# Editing a minibinder against a DUF2378 family protein

The target was a DUF2378 family protein from a Myxococcales bacterium.

Target sequence: MSGGVPMVAGSNLTVSRRVARDIVGPVVFEAVLAELSSEERASYMDSTAVSWVPVAHIDAVMERLAQRSGRVPEELVMELTRRVQEEMLHTLYRVLMRVTTDAALIERTQTFYAKVYDTGTLSSVFPAPGRCEVTLSGWPSISNLQIAGLGAGVETTLRCAGRKEARVHGRRADDGAFYQCAWRR

Starting binder: GKEEKELMKAYDEKERKIEKWAKKWLKIIDENGGLTPKQSEKAWNEELKIWKEYDEARDKIYAKYA

All structures and binding outcomes reported here are computational predictions, not measurements.

## Trp21→Ile + Leu35→Trp + Trp44→Lys + Glu47→Leu

With Trp21→Ile + Leu35→Trp + Trp44→Lys + Glu47→Leu, the candidate underperformed the starting design in silico. In binder helix 2, Trp44 had packed against target Tyr93, Leu96, Met97, Arg108 and Phe112 and hydrogen-bonded to Thr100. Lysine gave this up and put a positive charge near target Arg108. Leu47 made nonpolar contacts but lost glutamate's hydrogen bond to target Tyr93 and salt bridge to Lys115. Ile21, in helix 1, only grazed target Leu92. New packing by Trp35, in the connecting loop, apparently did not compensate.

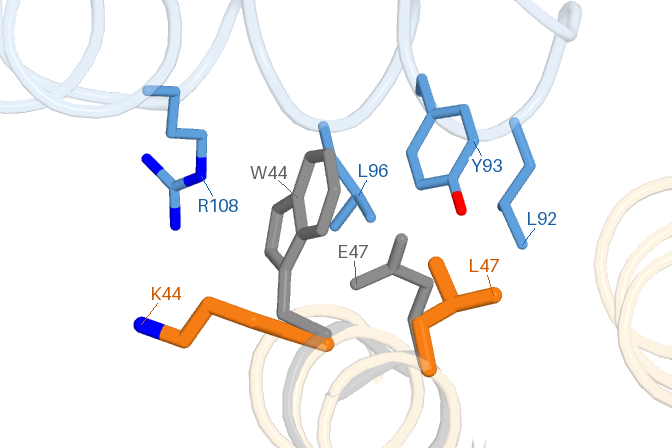
Trp44→Lys + Glu47→Leu near target Leu92, Tyr93, Leu96 and Arg108, with the old binder laid onto the new pose (old side chains gray, new ones orange, target residues blue). Here and below, any dashes link polar atoms that lie close in one sampled model; a bond that most other predictions lack is treated as absent in the text.

## Glu4→Gln + Leu35→Tyr + Tyr54→Phe

Glu4→Gln + Leu35→Tyr + Tyr54→Phe was predicted to bind more weakly than the incumbent, still the starting design. Gln4 gained a hydrogen bond to target Thr48, and Tyr35 packed against target Leu96 and Val99, where leucine had made little contact. Phe54 lost only a faint touch on target Val50. These contacts did not explain the decline.

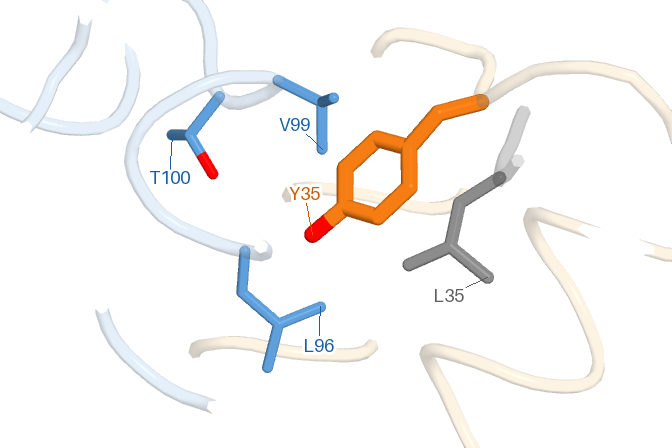
Leu35→Tyr beside target Leu96, Val99 and Thr100.

## Met8→Gln + Pro37→Glu

Met8→Gln + Pro37→Glu outperformed the starting design in silico and became the incumbent. Gln8 loosened methionine's packing on target Val50, and Glu37 just reached target Thr101. Elsewhere, binder Trp51 gained packing on target Phe112, and binder Tyr62 a hydrogen bond to target Trp52. The benefit may therefore have been indirect.

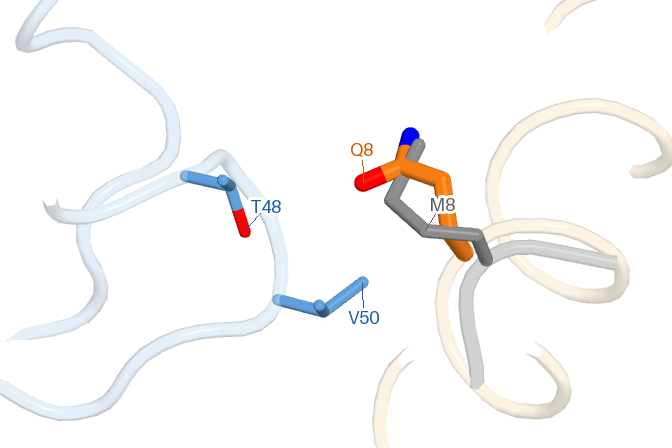
Met8→Gln beside target Thr48 and Val50.

## Trp44→Tyr + Tyr62→Glu

Predicted binding was much weaker after Trp44→Tyr + Tyr62→Glu. Tyr44 packed only against target Arg108, suggesting that a single ring could not span the largely nonpolar surface covered by tryptophan. Glu62 lost the hydrogen bond to target Trp52, and binder Trp21 and Trp25 stopped packing on target Leu92.

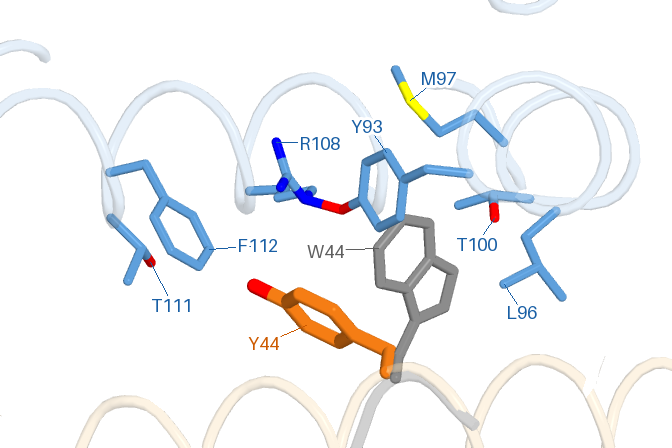
Trp44→Tyr among target Tyr93, Leu96, Met97, Thr100, Arg108, Thr111 and Phe112.

## Ile18→Pro + Ala22→Val + Glu47→Trp

The candidate carrying Ile18→Pro + Ala22→Val + Glu47→Trp underperformed by a wide margin in silico. Trp47 packed against target Leu92, Leu96 and Phe112, but forfeited the hydrogen bond to Tyr93 and the incumbent's salt bridge to Arg108. Val22 stayed on target Leu92, while Pro18 may have distorted helix 1. The pose shifted, bringing binder Trp21 and Trp25 onto target Val95.

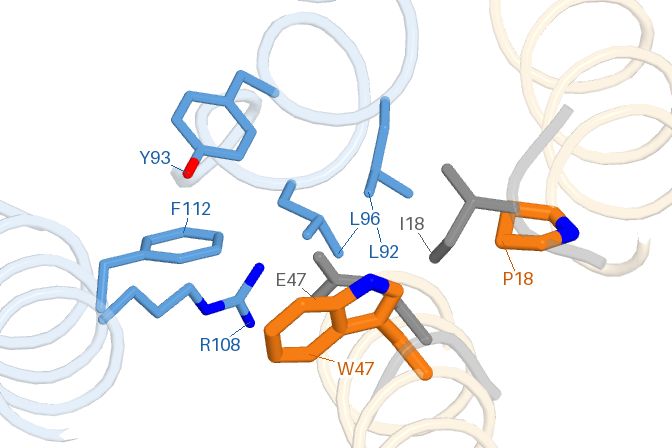
Glu47→Trp + Ile18→Pro with target Leu92, Tyr93, Leu96, Arg108 and Phe112.

## Lys9→Ala + Tyr11→Trp + Lys42→Glu

Lys9→Ala + Tyr11→Trp + Lys42→Glu left predicted binding about the same, and the incumbent stayed. In helix 1, the larger Trp11 kept tyrosine's packing on target loop residues Ala49 and Val50 and also reached Ser11. Binder positions 9 and 42 had no stable target contact before or after.

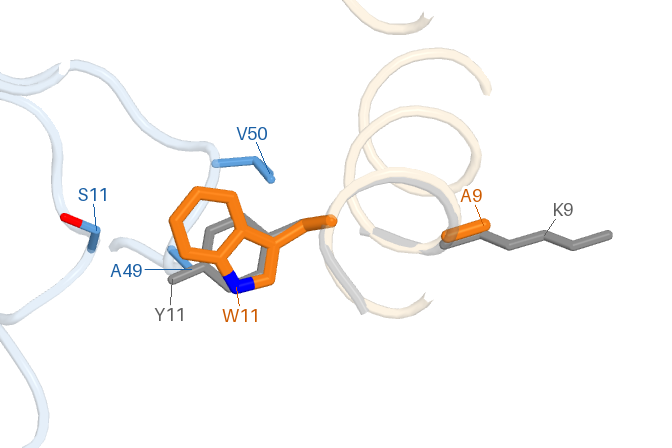
Tyr11→Trp + Lys9→Ala with target Ser11, Ala49 and Val50.

## Trp21→Val + Trp44→Ile + Glu47→Leu

Trp21→Val + Trp44→Ile + Glu47→Leu was predicted to bind far more weakly. Val21 lost all of tryptophan's packing on target Leu92, Tyr93 and Leu96. Ile44 still met target Leu96, Thr100 and Arg108, but no longer packed on Tyr93 or Met97, and Leu47 could not supply glutamate's polar bonds. Hydrophobicity alone seemed insufficient here.

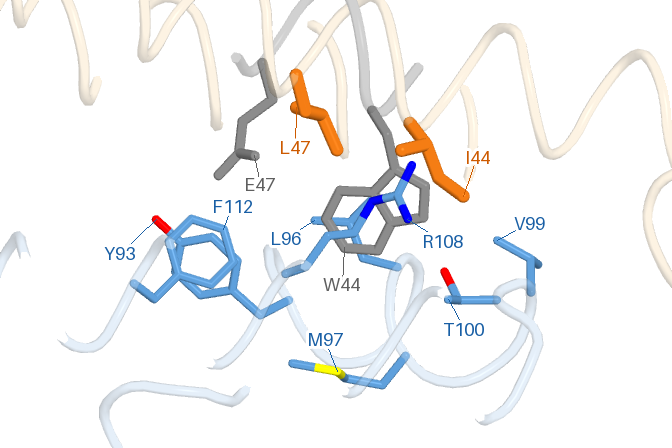
Trp44→Ile + Glu47→Leu among target Tyr93, Leu96, Met97, Val99, Thr100, Arg108 and Phe112.

## Glu19→Lys + Tyr62→Gln

In silico, Glu19→Lys + Tyr62→Gln underperformed the incumbent. Lys19 lost a marginal contact with target His90. Gln62, near the end of helix 2, lost the hydrogen bond to target Trp52, perhaps because it was too short. Packing on target Phe112 passed from binder Trp51 to Trp44.

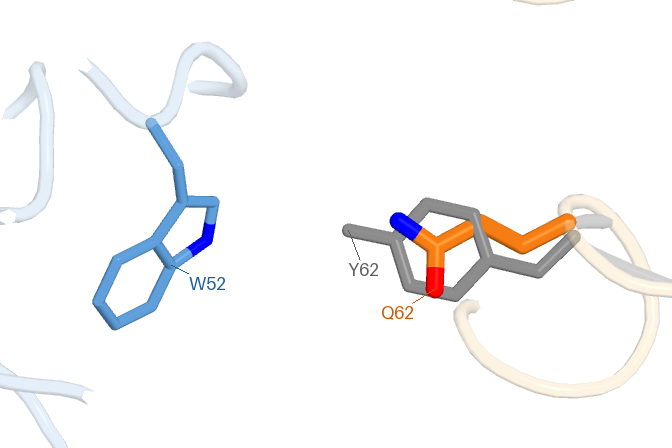
Tyr62→Gln beside target Trp52.

## Tyr11→Phe + Ala43→Gly + Glu47→Ser + Asp55→Gln

Much weaker binding was predicted for Tyr11→Phe + Ala43→Gly + Glu47→Ser + Asp55→Gln. The complex could not be modelled reliably, so the new contacts were unknown. The edits removed the acidic partners of target Arg108 and Lys115, as well as the Ala43 methyl group that had rested on target Leu96. Glycine may also have destabilized helix 2.

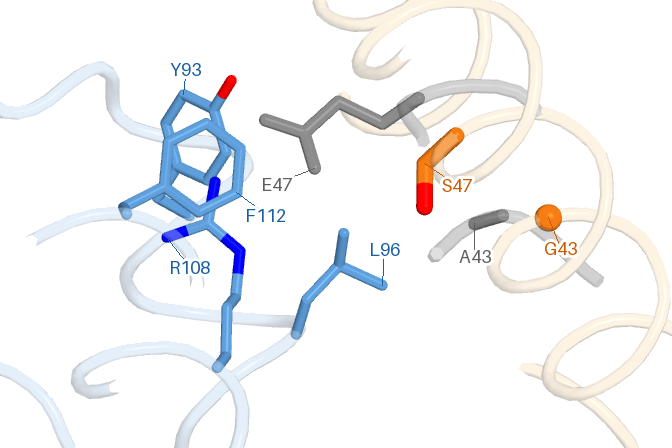
Glu47→Ser + Ala43→Gly, laid onto the incumbent's pose, with target Tyr93, Leu96, Arg108 and Phe112.

## Trp21→Phe + Gln39→Glu

Trp21→Phe + Gln39→Glu performed on a par with the incumbent in silico and was not kept. Phe21 still packed on target Leu92, though no longer on Tyr93 or Leu96, suggesting that a smaller aromatic ring could suffice. Position 39 remained out of contact, and binder Glu19 gained a hydrogen bond to target His90.

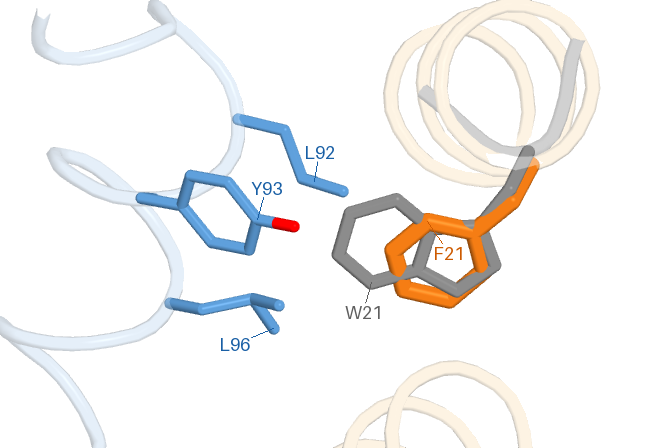
Trp21→Phe beside target Leu92, Tyr93 and Leu96.

## Leu26→Asn + Glu47→Pro

With Leu26→Asn + Glu47→Pro, the candidate was predicted to bind much more weakly. Leu26 had packed on target Thr91 and Leu92, whereas the polar asparagine only skimmed Arg94, Val95 and Arg98. Pro47 made no stable contact and probably disrupted helix 2. The binder moved, with Trp21 and Trp25 leaving target Leu92 for Val95.

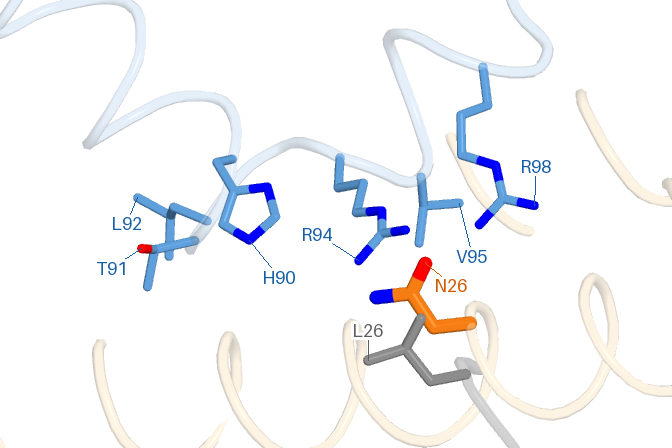
Leu26→Asn near target His90, Thr91, Leu92, Arg94, Val95 and Arg98.

## Tyr11→Trp + Ile29→Val + Ser40→Ala + Leu48→Asp

Tyr11→Trp + Ile29→Val + Ser40→Ala + Leu48→Asp was predicted to bind more tightly and replaced the incumbent. Asp48 formed a salt bridge with target Arg108, where leucine had made no stable contact. Trp11 again reached target Ser11, Val29 eased off target Val95, and Ala40 kept serine's light contacts. Binder Glu47 took over target Lys115 from Asp55, and Tyr62 lost its hydrogen bond. Since Trp11 had appeared in a neutral candidate, the added charge pair was a plausible cause, though it was never tested alone.

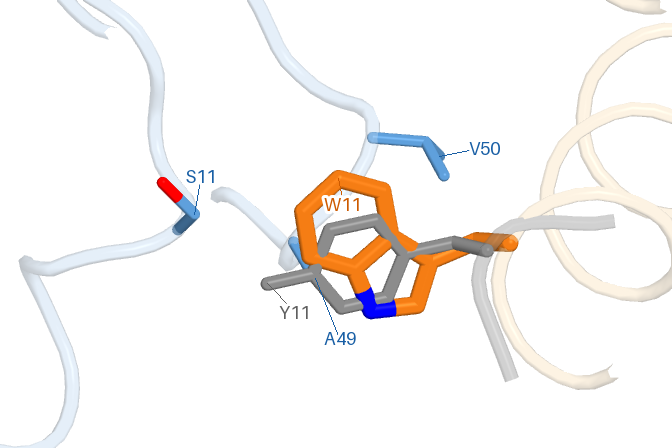
Tyr11→Trp beside target Ser11, Ala49 and Val50.

## Ile18→Met + Glu19→Ala + Leu35→Val

The combination Ile18→Met + Glu19→Ala + Leu35→Val outperformed the incumbent in silico and was carried forward. Met18 and Ala19 made no stable contacts, and Val35 traded packing on target Val95 for light contact with Val95, Leu96 and Val99. The smaller loop residue may have let helix 2 settle: binder Ala40 now packed on target Leu96, Asp55 reclaimed target Lys115 from Glu47, and Tyr62 regained its bond to target Trp52.

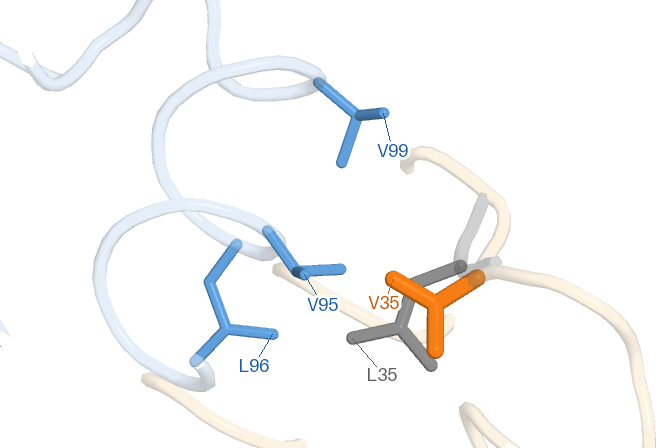
Leu35→Val beside target Val95, Leu96 and Val99.

## Ala43→Lys + Asp55→Gly

Ala43→Lys + Asp55→Gly markedly underperformed in silico. Alanine had sat against target Leu96, whereas the long, charged lysine only brushed that area. Gly55 lost the salt bridge to target Lys115, although binder Glu47 picked it up. The pose changed, and helix 1 lost packing on target Thr91 and Leu92.

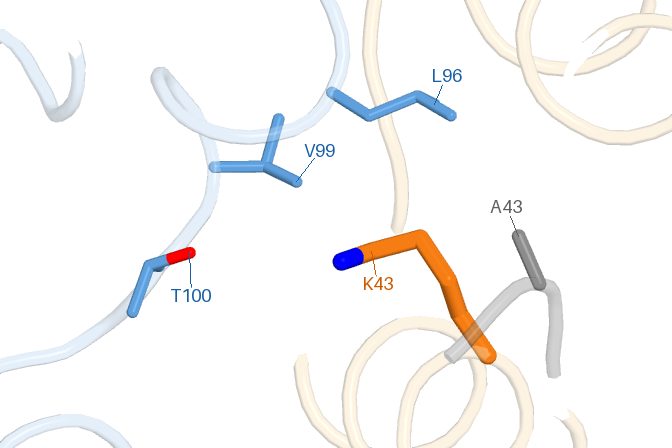
Ala43→Lys beside target Leu96, Val99 and Thr100.

## Trp11→Phe + Ala43→Tyr + Tyr62→Trp

Weaker binding was predicted after Trp11→Phe + Ala43→Tyr + Tyr62→Trp. Phe11 held target Ala49 and Val50 but no longer reached Ser11. Trp62 packed on target Trp52 instead of hydrogen-bonding to it. Tyr43, despite its bulk, packed only on target Leu96, as alanine had.

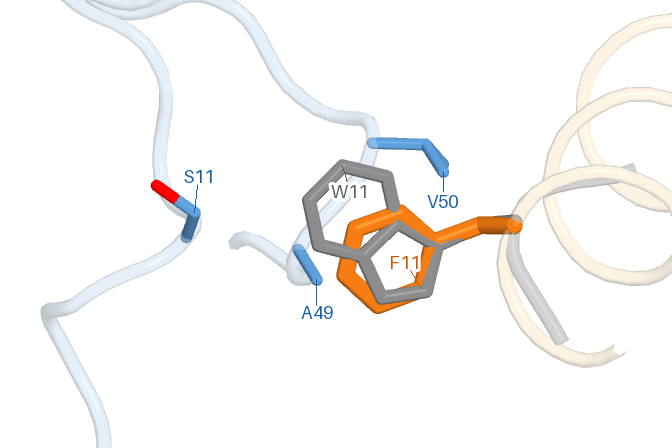
Trp11→Phe beside target Ser11, Ala49 and Val50.

## Thr36→Phe + Glu37→Tyr + Trp44→Leu

Thr36→Phe + Glu37→Tyr + Trp44→Leu was predicted to bind far more weakly than the incumbent. Leu44 kept target Leu96 and Arg108 but lost packing on Tyr93 and Met97 and the hydrogen bond to Thr100, the likeliest source of the decline. Tyr37 added packing on target Thr100 and Thr101, while Phe36, like threonine, scarcely met target Val99.

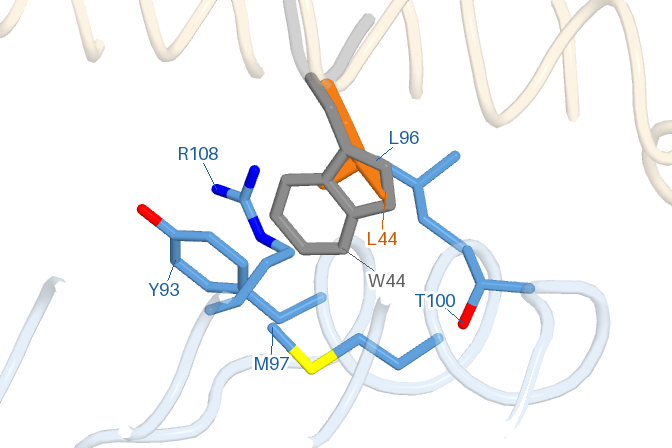
Trp44→Leu among target Tyr93, Leu96, Met97, Thr100 and Arg108.

## Trp11→Tyr + Trp21→Met + Glu37→Ile + Tyr62→Ala

The candidate with Trp11→Tyr + Trp21→Met + Glu37→Ile + Tyr62→Ala underperformed in silico. Tyr11 lost target Ser11, Ala62 lost target Trp52, and Ile37 remained peripheral. Met21 only grazed target Leu92, consistent with a preference for an aromatic ring at this position.

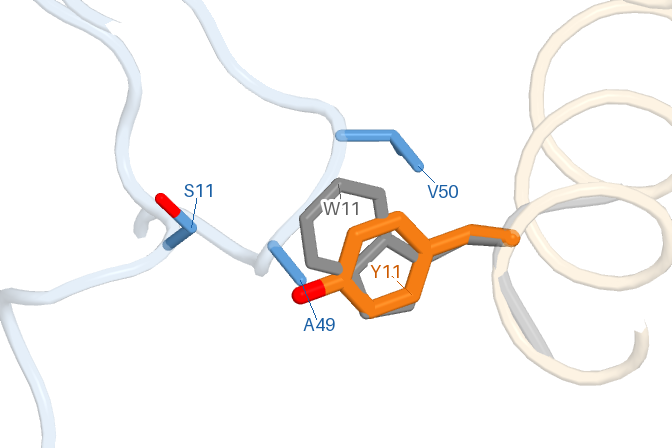
Trp11→Tyr beside target Ser11, Ala49 and Val50.

## Glu4→Pro + Val35→Tyr + Glu37→Gln

For Glu4→Pro + Val35→Tyr + Glu37→Gln, predicted binding was much weaker. Pro4 lost the incumbent's hydrogen bond to target Thr48, while Gln37 kept glutamate's faint contacts. Tyr35 packed on target Leu92, Val95 and Leu96, but binder Val29 and Ala40 lost their packing on the latter two. The ring may have displaced its neighbours.

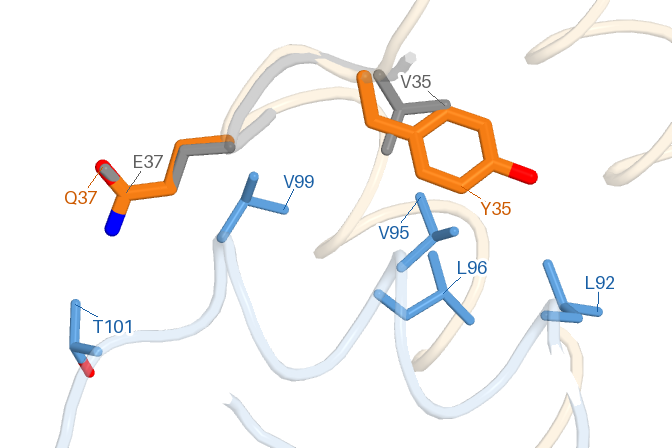
Val35→Tyr + Glu37→Gln with target Leu92, Val95, Leu96, Val99 and Thr101.

## The final design

The best design carried Met8→Gln + Tyr11→Trp + Ile18→Met + Glu19→Ala + Ile29→Val + Leu35→Val + Pro37→Glu + Ser40→Ala + Leu48→Asp. It was predicted to bind far more tightly than the starting design, with a confidently modelled interface.

Final binder: GKEEKELQKAWDEKERKMAKWAKKWLKIVDENGGVTEKQAEKAWNEEDKIWKEYDEARDKIYAKYA

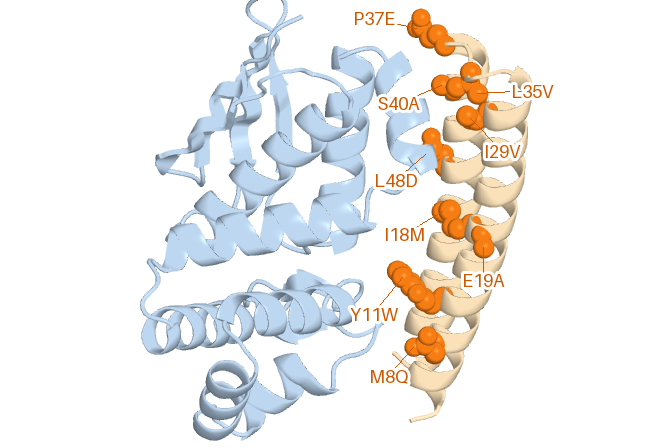
The final complex, with the target in pale blue, the binder in pale orange and side chains that differ from the start as orange spheres.

## What the predictions favored

Every candidate combined edits, so preferences at single positions remain inferences. The core of the site was the target's largely nonpolar helical surface from Thr91 to Met97. The predictions favored covering it with binder Trp44, which also hydrogen-bonded to target Thr100, and an aromatic residue at 21, supported by Trp25, Leu26 and Val29. Small alanines at 40 and 43 fitted against target Leu96.

Beside this surface, target Arg108 and Lys115 were best served by acidic residues at binder positions 47, 48 and 55. Glu47 also hydrogen-bonded to target Tyr93, and binder Trp51 packed on target Lys115. At the target loop spanning Thr48 to Val50, the favored design used Glu4, Leu7 and Trp11, while Tyr62 supplied a hydrogen bond to target Trp52.

The predictions argued against replacing Trp44, Glu47 or Tyr62, against non-aromatic residues at 21, and against bulky rings at 35 or long side chains at 43. Candidates that put proline or glycine into a helix also fared poorly. Added contacts at an edited position were not enough when established packing or charge pairs were lost.